# Redesigning a nanobody against a bacterial decarboxylase: a trial-by-trial review

The target is 2-oxo-4-hydroxy-4-carboxy-5-ureidoimidazoline decarboxylase from Bacillaceae, an enzyme of uric acid breakdown. The binder is a nanobody. Every structure and outcome below is computed by a structural model; the effects are likely, but none has been verified by experiment.

Target sequence: MYTLEEINKMDKEQFIARIGWVFEHTPWVASKAWDLFPAIHSLNQLHEVMVQVVKEASKDEQLNLIRAHPDLGGRIKMTDSSVKEQQGAGLDQLSEAEFESFLLLNKEYRQKFDFPFILAVKGHTKDTIYQEMERRMKHSIDEEFATALSQIFKISFIRLEGIVKDALEA

Starting binder sequence: QVQLQESGGGLVQAGGSLRLSCKASGITLSNLFVTWYRQAPGKERELVALINSRGTSLTVDSVKGRFTISRDNVQNTVYLEMNNLKPEDTAVYYCNAREGFSDDSYWGQGTQVTVSS

Computed backbone of the complex, before any changes:
Amino acid sequence: MYTLEEINKMDKEQFIARIGWVFEHTPWVASKAWDLFPAIHSLNQLHEVMVQVVKEASKDEQLNLIRAHPDLGGRIKMTDSSVKEQQGAGLDQLSEAEFESFLLLNKEYRQKFDFPFILAVKGHTKDTIYQEMERRMKHSIDEEFATALSQIFKISFIRLEGIVKDALEA
Amino acid sequence: QVQLQESGGGLVQAGGSLRLSCKASGITLSNLFVTWYRQAPGKERELVALINSRGTSLTVDSVKGRFTISRDNVQNTVYLEMNNLKPEDTAVYYCNAREGFSDDSYWGQGTQVTVSS
């Protein structure tokens, strides 16, 4: 956990290493964002500057960011009969039917868009994730590209909340 | 009454081909998720191939390039075309049909495939 004061004392390399991971394997976001700060006054400002760096990046850079995320196919698992799972949106605890349904839907998604399905899963269940994936299958490529970026922005904010003390208000 | 009937199994020599059929009565397969499983003696049932209502399909790695799943909505039938059969493909083959993301499903009684060397 870092305070805003501690973040403001970081040099560029420390900032990239300690903060930059909130954008999946994409350190140039933090690198460029560093050059824009005179001082960081809030979690929201910190995030908004990094989001703006992504928004102003080229389509190719944005696509590379999207493709840096893990594929859904590597994250889904059937429930092992010997292992108990706590309730929640666990894609690692699917029934056989659920697993098969996700497998094919992910294949369709990858065939249509040629990038991974990205969703900030906080507040979702396996049912709502499947429904959201089906809904997003109806998007054009341009619509889904924008949606994927929007989800990346949500994920990065959640990650920042996990490491910035002032955002948690203890 | 909903019934799934597998057919097309039998004895075939290694390298041969078979086409399995899963024909439904009492339900329309065109809107269903259909899966082929197989079970060899002394082994657990395993997934072989699956096809969703949109026609997107997948086969497992052990049969990839040799087996093809397809759907004929006019005949209310799903097929498994099995080529270059190997002795390890010997099993009872079952079809399973279900509505979407539901765990509720229908099973056929199975058809035996025996591949001799």

Both chains are numbered sequentially from their first residue, so binder numbers do not follow an antibody scheme.

The modelled site is mostly helical. One target helix offers Glu96, Glu98, Glu100 and Glu108 around a less polar strip that includes Ala97, Phe102 and Leu104. A second presents Asp127 and Tyr130, and Ser95 sits in a loop. In the starting design, binder framework residue Arg45 pairs with target Glu96, and CDR2 residue Arg54 pairs with Glu108. Binder Phe33, Leu50 and Leu58 cover Leu104, while Phe101 in CDR3 reaches Phe102 and Tyr130. Each trial below is compared with the baseline, the best design so far.

## Trial 1: isoleucine in place of Phe33

This substitution changes a CDR1 residue. The interface with the target after it is plausibly more stable, and the variant becomes the baseline.

Phe33 rests against target Ser101 and Leu104; Ile33 keeps only Ser101. Nearby, binder Arg54 gains packing against Glu108 and Leu58 gains Lys107, while Thr56 loses its hydrogen bond to Glu108 and Phe101 lets go of Ser101. These mixed changes do not clearly explain the gain. Perhaps the smaller side chain lets its neighbours settle better.

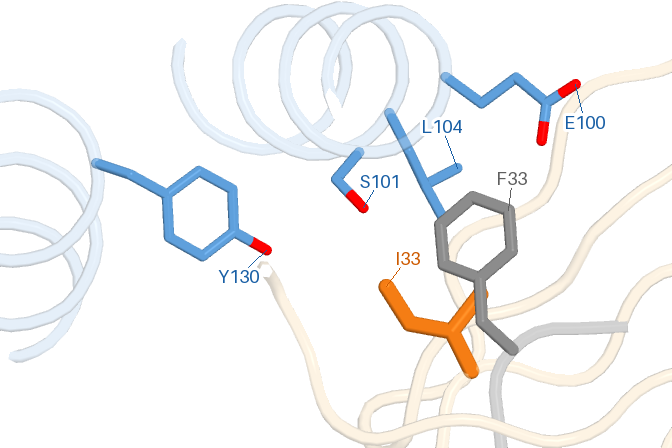
Isoleucine in place of Phe33, with the old side chain in gray, the new one in orange and target residues, including Ser101 and Leu104, in blue. Throughout, dashed lines are the polar contacts of just the one model drawn; the text goes by what most predictions agree on, which may be fewer bonds.

## Trial 2: serine in place of Asn52, leucine in place of Thr56, proline in place of Gly100 and serine in place of Phe101

If these four substitutions were made, binding of this binder to the target would probably be badly compromised. The baseline stays.

In the baseline, CDR2 residues Asn52 and Thr56 cover Leu104, and Asn52 also hydrogen-bonds to Glu108. In CDR3, the backbone of Gly100 bonds to Ser101, and Phe101 touches Glu98, Phe102, Lys126, Asp127 and Tyr130. The model finds no dependable placement for the variant, so its new contacts cannot be read. Losing the large Phe101 side chain is a plausible contributor, but the four changes are not separated.

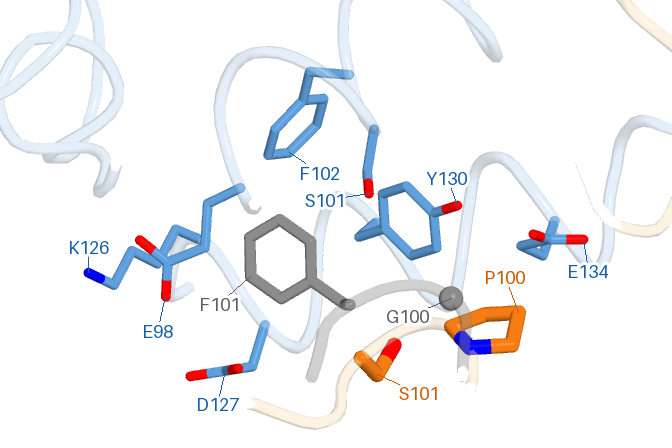
Serine in place of Phe101 and proline in place of Gly100, laid onto the earlier design's pose, near target Phe102, Lys126 and Tyr130.

## Trial 3: lysine in place of Gly100

The Lys100 variant binds the target much worse, probably. The baseline is unchanged.

Gly100 has no side chain and meets the target through a backbone hydrogen bond to Ser101. With lysine there, the model no longer settles on a reliable arrangement. A long side chain may not fit this part of CDR3 while its neighbours stay as they are, even though its positive charge should suit an acidic surface.

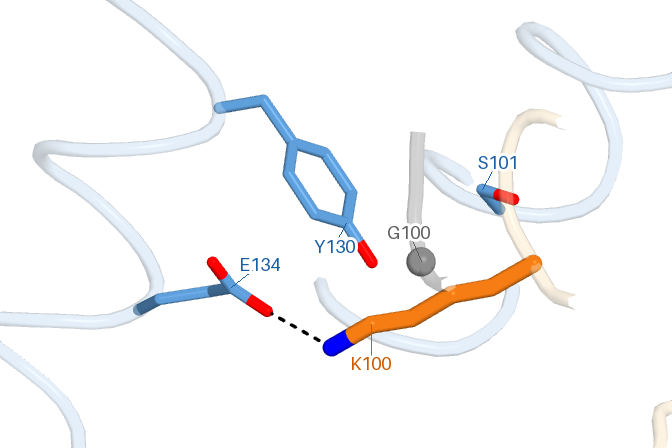
Lysine in place of Gly100, with target Ser101, Tyr130 and Glu134.

## Trial 4: valine in place of Leu50 and arginine in place of Phe101

Binding-wise, this double variant is predicted to be severely impaired, and the baseline stays.

Leu50, in CDR2, lies against target Glu100 and Leu104. Phe101, in CDR3, spans Glu98, Phe102, Lys126, Asp127 and Tyr130. Neither replacement gets a trustworthy position. Arginine probably gives up much of the aromatic contact and brings positive charge near Lys126, but the trial cannot divide the blame between the two positions.

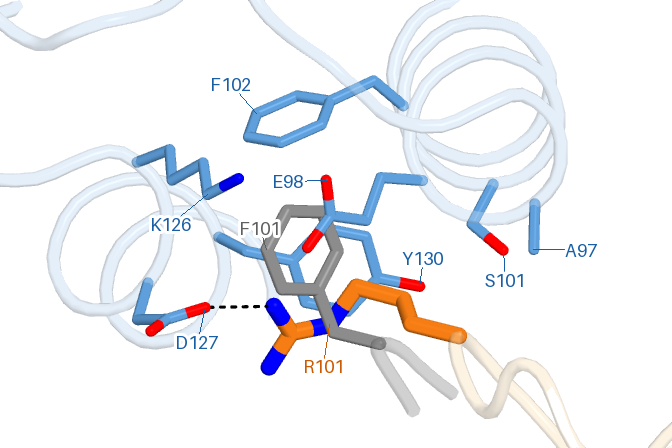
Arginine in place of Phe101, with target Glu98, Phe102, Lys126 and Tyr130.

## Trial 5: isoleucine in place of Leu58, lysine in place of Gly100, methionine in place of Phe101 and isoleucine in place of Ser102

The interface with the target after these four substitutions is plausibly more stable, and the variant becomes the baseline.

In CDR2, Ile58 keeps Leu58's contacts with target Leu103, Leu104 and Lys107. In CDR3, Lys100 gives up Gly100's backbone bond to Ser101 but lies against Tyr130 and forms a salt bridge with Glu134. Met101 keeps Glu98, Phe102 and Tyr130, and its backbone now bonds to Ser101. Position 102 makes only slight contact with Ala97 either way. Arg98 loses two hydrogen bonds, and Asp103 no longer sits close to like-charged Glu98.

Lysine at position 100 fares badly alone, so its companions seem to matter, perhaps because flexible Met101 makes room for it. Which of them helps is not isolated.

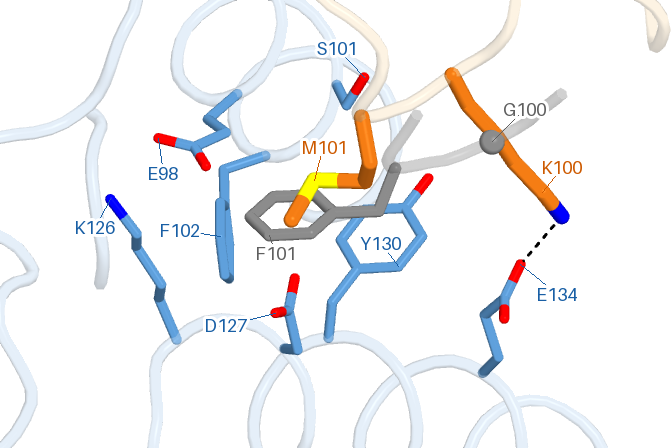
Methionine in place of Phe101 and lysine in place of Gly100, with target Ser101, Phe102, Tyr130 and Glu134.

## Trial 6: leucine in place of Met101

If this substitution were made, binding of this binder to the target would probably be untouched. The baseline is kept.

Leu101 retains Met101's contacts with target Glu98, Ser101 and Tyr130, along with the backbone hydrogen bond to Ser101, but loses Phe102. Elsewhere, framework residue Leu47 gains Phe99, Arg98 gains packing on Glu96 and Glu100, and Arg54 loses its packing on Glu108. The two side chains are similar in size and both apolar, which probably explains the even result.

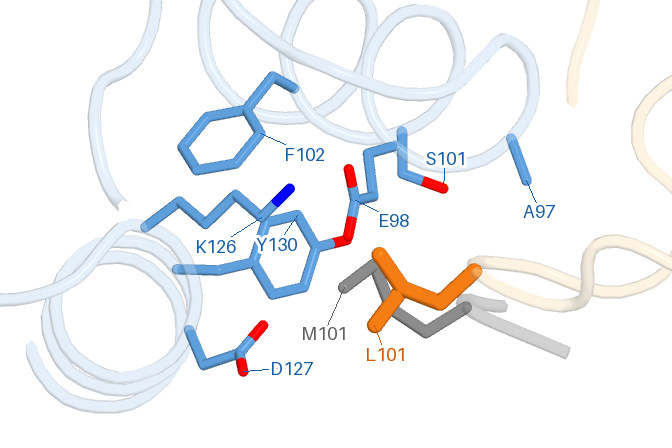
Leucine in place of Met101, with target Glu98, Ser101, Phe102 and Tyr130.

## Trial 7: threonine in place of Ser57

The Thr57 variant binds the target about equally, probably, so the baseline stays.

This CDR2 residue meets target Lys107 through a backbone hydrogen bond, which survives the change. Tyr37 gains packing on Glu96, and Thr56 gains Leu104. Because the main contact comes from the backbone, a slightly larger side chain would be expected to matter little.

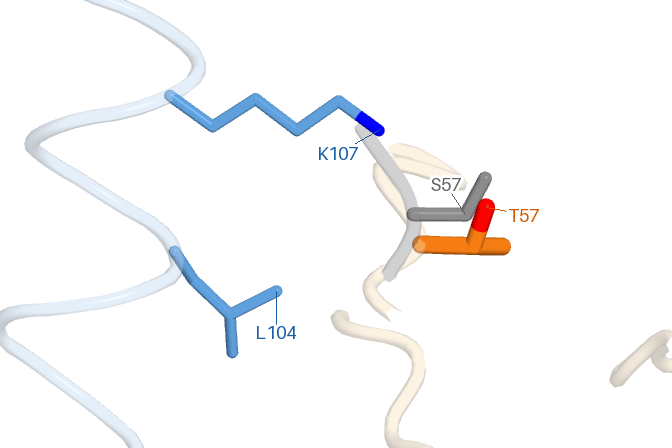
Threonine in place of Ser57, with target Leu104 and Lys107.

## Trial 8: leucine in place of Ile51

Binding-wise, the Leu51 variant is predicted to be severely impaired. The baseline stays.

Ile51, in CDR2, makes only marginal contact with target Leu104, and Leu51 has no lasting contact at all. So small a loss does not explain so large a drop. The cause may lie within the binder, where a differently shaped side chain could disturb CDR2, but the contacts cannot show this.

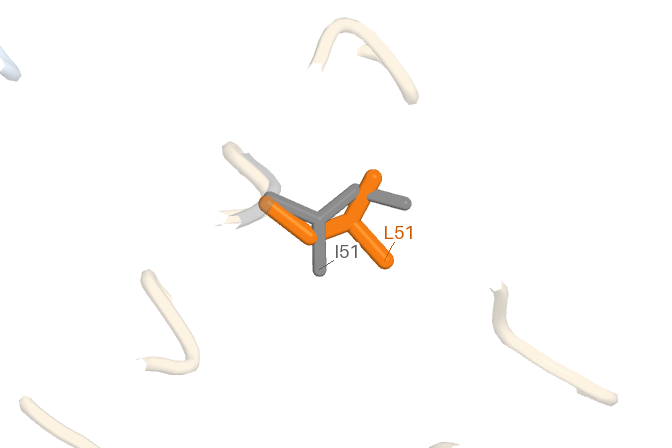
Leucine in place of Ile51, the old binder laid onto the new pose, with no target residue close enough to be drawn.

## Trial 9: aspartate in place of Leu50

The interface with the target after this substitution is plausibly far less stable, and the baseline is retained.

Leu50 lies against target Glu100 and Leu104. The model gives the Asp50 variant no convincing placement. The likely reason is simple: aspartate swaps an apolar side chain for a negative charge, close to an apolar leucine and a glutamate of like charge.

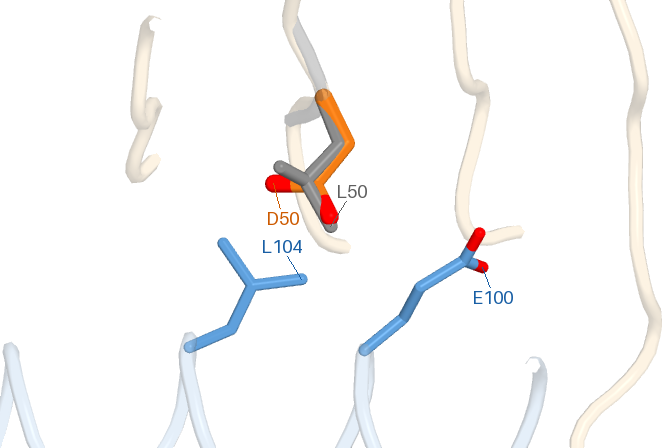
Aspartate in place of Leu50, laid onto the earlier design's pose, with target Glu100 and Leu104.

## Trial 10: leucine in place of Ile33 and valine in place of Leu50

If both substitutions were made, binding of this binder to the target would probably be compromised, though the drop is less drastic than in the trial before. The baseline stays.

In this baseline, Ile33 touches both Ser101 and Leu104; Leu33 keeps only Leu104. Val50 also holds Leu104 but loses Glu100, and Asn52 loses its packing on Leu104. The shorter valine probably covers less of the target, though the two changes are not tested apart.

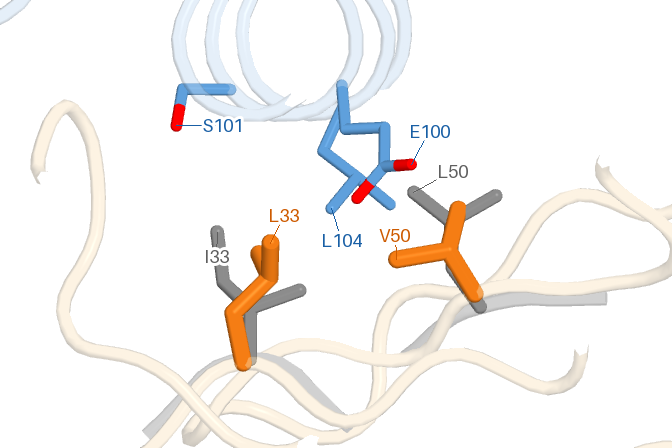
Leucine in place of Ile33 and valine in place of Leu50, with target Glu100, Ser101 and Leu104.

## Trial 11: arginine in place of Ile33, arginine in place of Leu50, glutamate in place of Thr56 and tyrosine in place of Lys100

This fourfold variant binds the target much worse, probably, and does not replace the baseline.

The baseline has Ile33 and Leu50 on Leu104, Thr56 hydrogen-bonded to Glu108, and Lys100 paired with Glu134. The variant's own contacts cannot be read with any confidence. Two apolar side chains become charged, and Glu56 would place negative charge near Glu108, a likely source of repulsion. No single change can be held responsible.

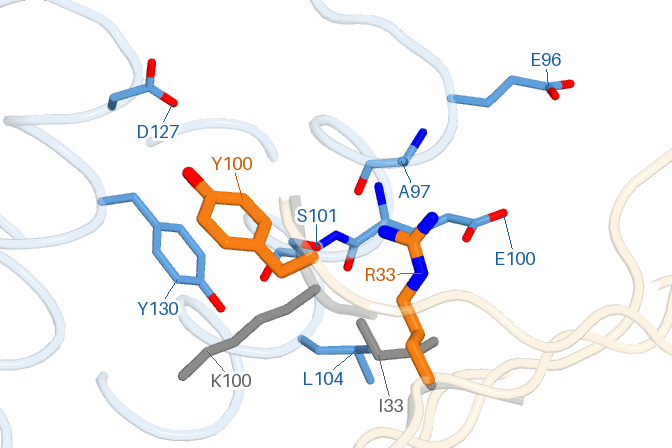
Tyrosine in place of Lys100 and arginine in place of Ile33, laid onto the earlier design's pose, with target Glu100, Leu104 and Tyr130.

## Trial 12: phenylalanine in place of Ile51, lysine in place of Arg98, glycine in place of Ile102 and glutamate in place of Asp103

Binding-wise, this variant is predicted to be severely impaired, and the baseline holds.

Ile51 and Ile102 make little contact with the target. Arg98 pairs with Glu100 and lies on Ala97, while Asp103 hydrogen-bonds to Ser95. None of the replacements has a clear modelled position. Lys98 and Glu103 at least preserve charge, so the bulkier Phe51 is one suspect, but the contacts do not settle it.

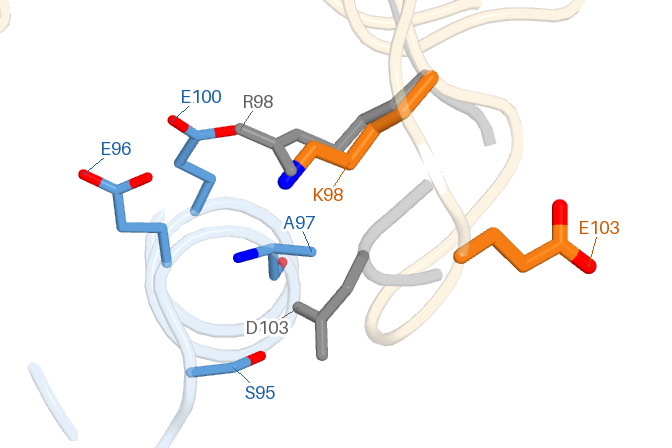
Lysine in place of Arg98 and glutamate in place of Asp103, laid onto the earlier design's pose, with target Ser95, Ala97 and Glu100.

## Trial 13: tyrosine in place of Ile33 and arginine in place of Asn52

The interface with the target after these substitutions is plausibly far less stable. The baseline stays.

Ile33 covers Ser101 and Leu104; Asn52 lies on Leu104 and hydrogen-bonds to Glu108. The model commits to no arrangement for the pair. Arginine's charge should suit Glu108, so bulk is the likelier problem: both new side chains are much larger than the old ones.

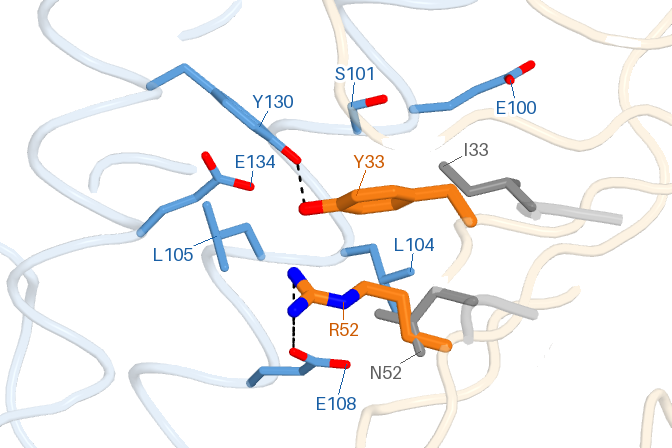
Tyrosine in place of Ile33 and arginine in place of Asn52, with target Ser101, Leu104 and Glu108.

## Trial 14: asparagine in place of Ser57 and lysine in place of Arg98

If both substitutions were made, binding of this binder to the target would probably be improved, and the variant becomes the baseline.

Asn57 keeps the backbone hydrogen bond to Lys107. Lys98 keeps the salt bridge with Glu100 and the contact with Ala97, and now also packs against Glu100. Thr56 gains Leu104, while framework residue Glu44 comes near like-charged Asp80, a probable small cost. Lysine preserves the positive charge this acidic patch should favour, but the trial does not show which substitution brings the gain.

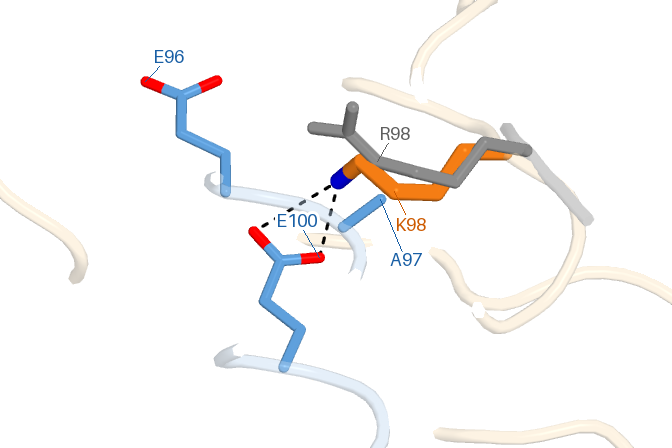
Lysine in place of Arg98, with target Glu96, Ala97 and Glu100.

## Trial 15: tyrosine in place of Thr35 and glutamine in place of Asn57

This double variant binds the target far worse, probably, and the baseline remains.

Thr35, in CDR1, hydrogen-bonds to and packs against target Glu100. Asn57 contributes its backbone bond to Lys107. Neither new side chain has a position that can be relied on. Tyrosine is much larger than threonine and may not fit, although glutamine's share is untested.

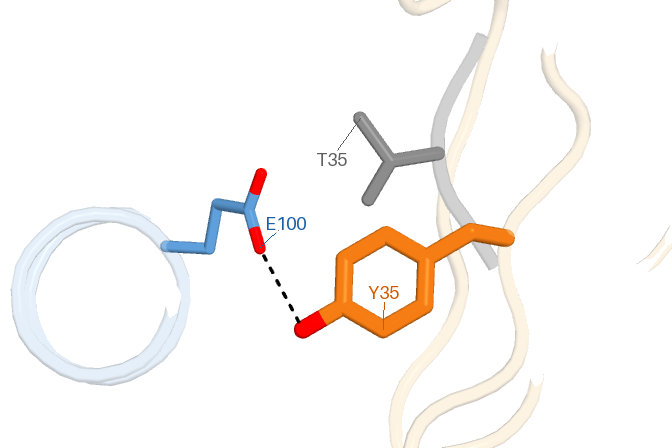
Tyrosine in place of Thr35, with target Glu100.

## Trial 16: serine in place of Asn57, leucine in place of Ile58, phenylalanine in place of Met101 and asparagine in place of Asp103

Binding-wise, this fourfold variant is predicted to be severely impaired, so the baseline stays.

Yet almost every contact survives. Ser57 keeps its backbone bond to Lys107, Leu58 keeps Leu103, Leu104 and Lys107, and Asn103 keeps its hydrogen bond to Ser95. Phe101 even adds Asp127, and Glu44 moves away from Asp80. The contacts therefore do not explain the drop. Three of these residues also occur in earlier baselines, which hints that they depend on their surroundings.

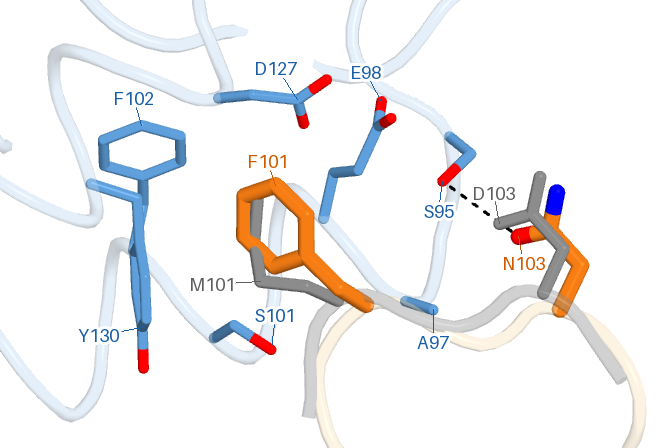
Phenylalanine in place of Met101 and asparagine in place of Asp103, with target Ser95, Phe102, Asp127 and Tyr130.

## The best design

The best design overall is the variant from Trial 14, predicted to bind far better than the starting binder. It differs from it by Ile33, Asn57, Ile58, Lys98, Lys100, Met101 and Ile102.

Final binder sequence: QVQLQESGGGLVQAGGSLRLSCKASGITLSNLIVTWYRQAPGKERELVALINSRGTNITVDSVKGRFTISRDNVQNTVYLEMNNLKPEDTAVYYCNAKEKMIDDSYWGQGTQVTVSS

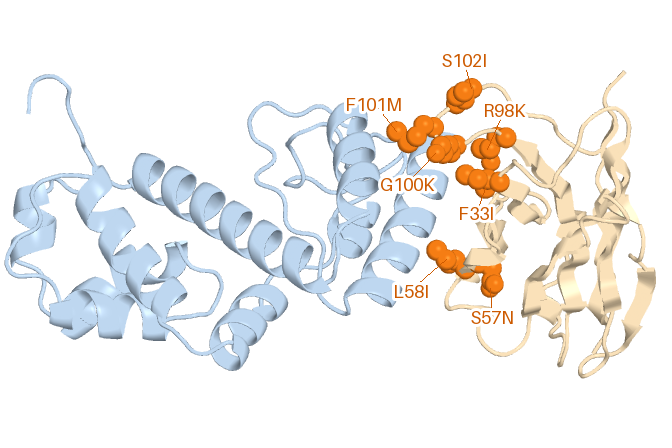
The whole final complex, with the target in pale blue, the binder in pale orange and the side chains that differ from the start as orange spheres.

## What this target wants from a binder

The predictions favor an apolar centre ringed by positive charge. Around target Leu104, binder position 33 favors compact isoleucine over phenylalanine, and position 50 favors leucine. Aspartate at 50 fails on its own; valine and arginine there appear only in losing combinations. Position 58 suits isoleucine or leucine by contact, though neither is tested alone.

Around the edge, the target's glutamates favor basic partners: Arg45 for Glu96, Arg54 for Glu108, and Lys98 for Glu100. Lys100 can reach Glu134, but only with suitable neighbours, since it fails when introduced alone. Position 101 favors a sizeable apolar side chain, with methionine and leucine about equal; serine and arginine appear only in failed combinations.

Some positions are best left alone. Ile51 hardly meets the target, yet even leucine there is predicted to be costly. Thr35, Asn52, Thr56 and Asp103 make useful polar contacts, and every combination that changes them fares badly, though none isolates them. Position 57 works mainly through its backbone and tolerates threonine.

What to avoid, then, is negative charge facing the glutamates, bulk forced into CDR1, and the assumption that preserved contacts guarantee a preserved interface.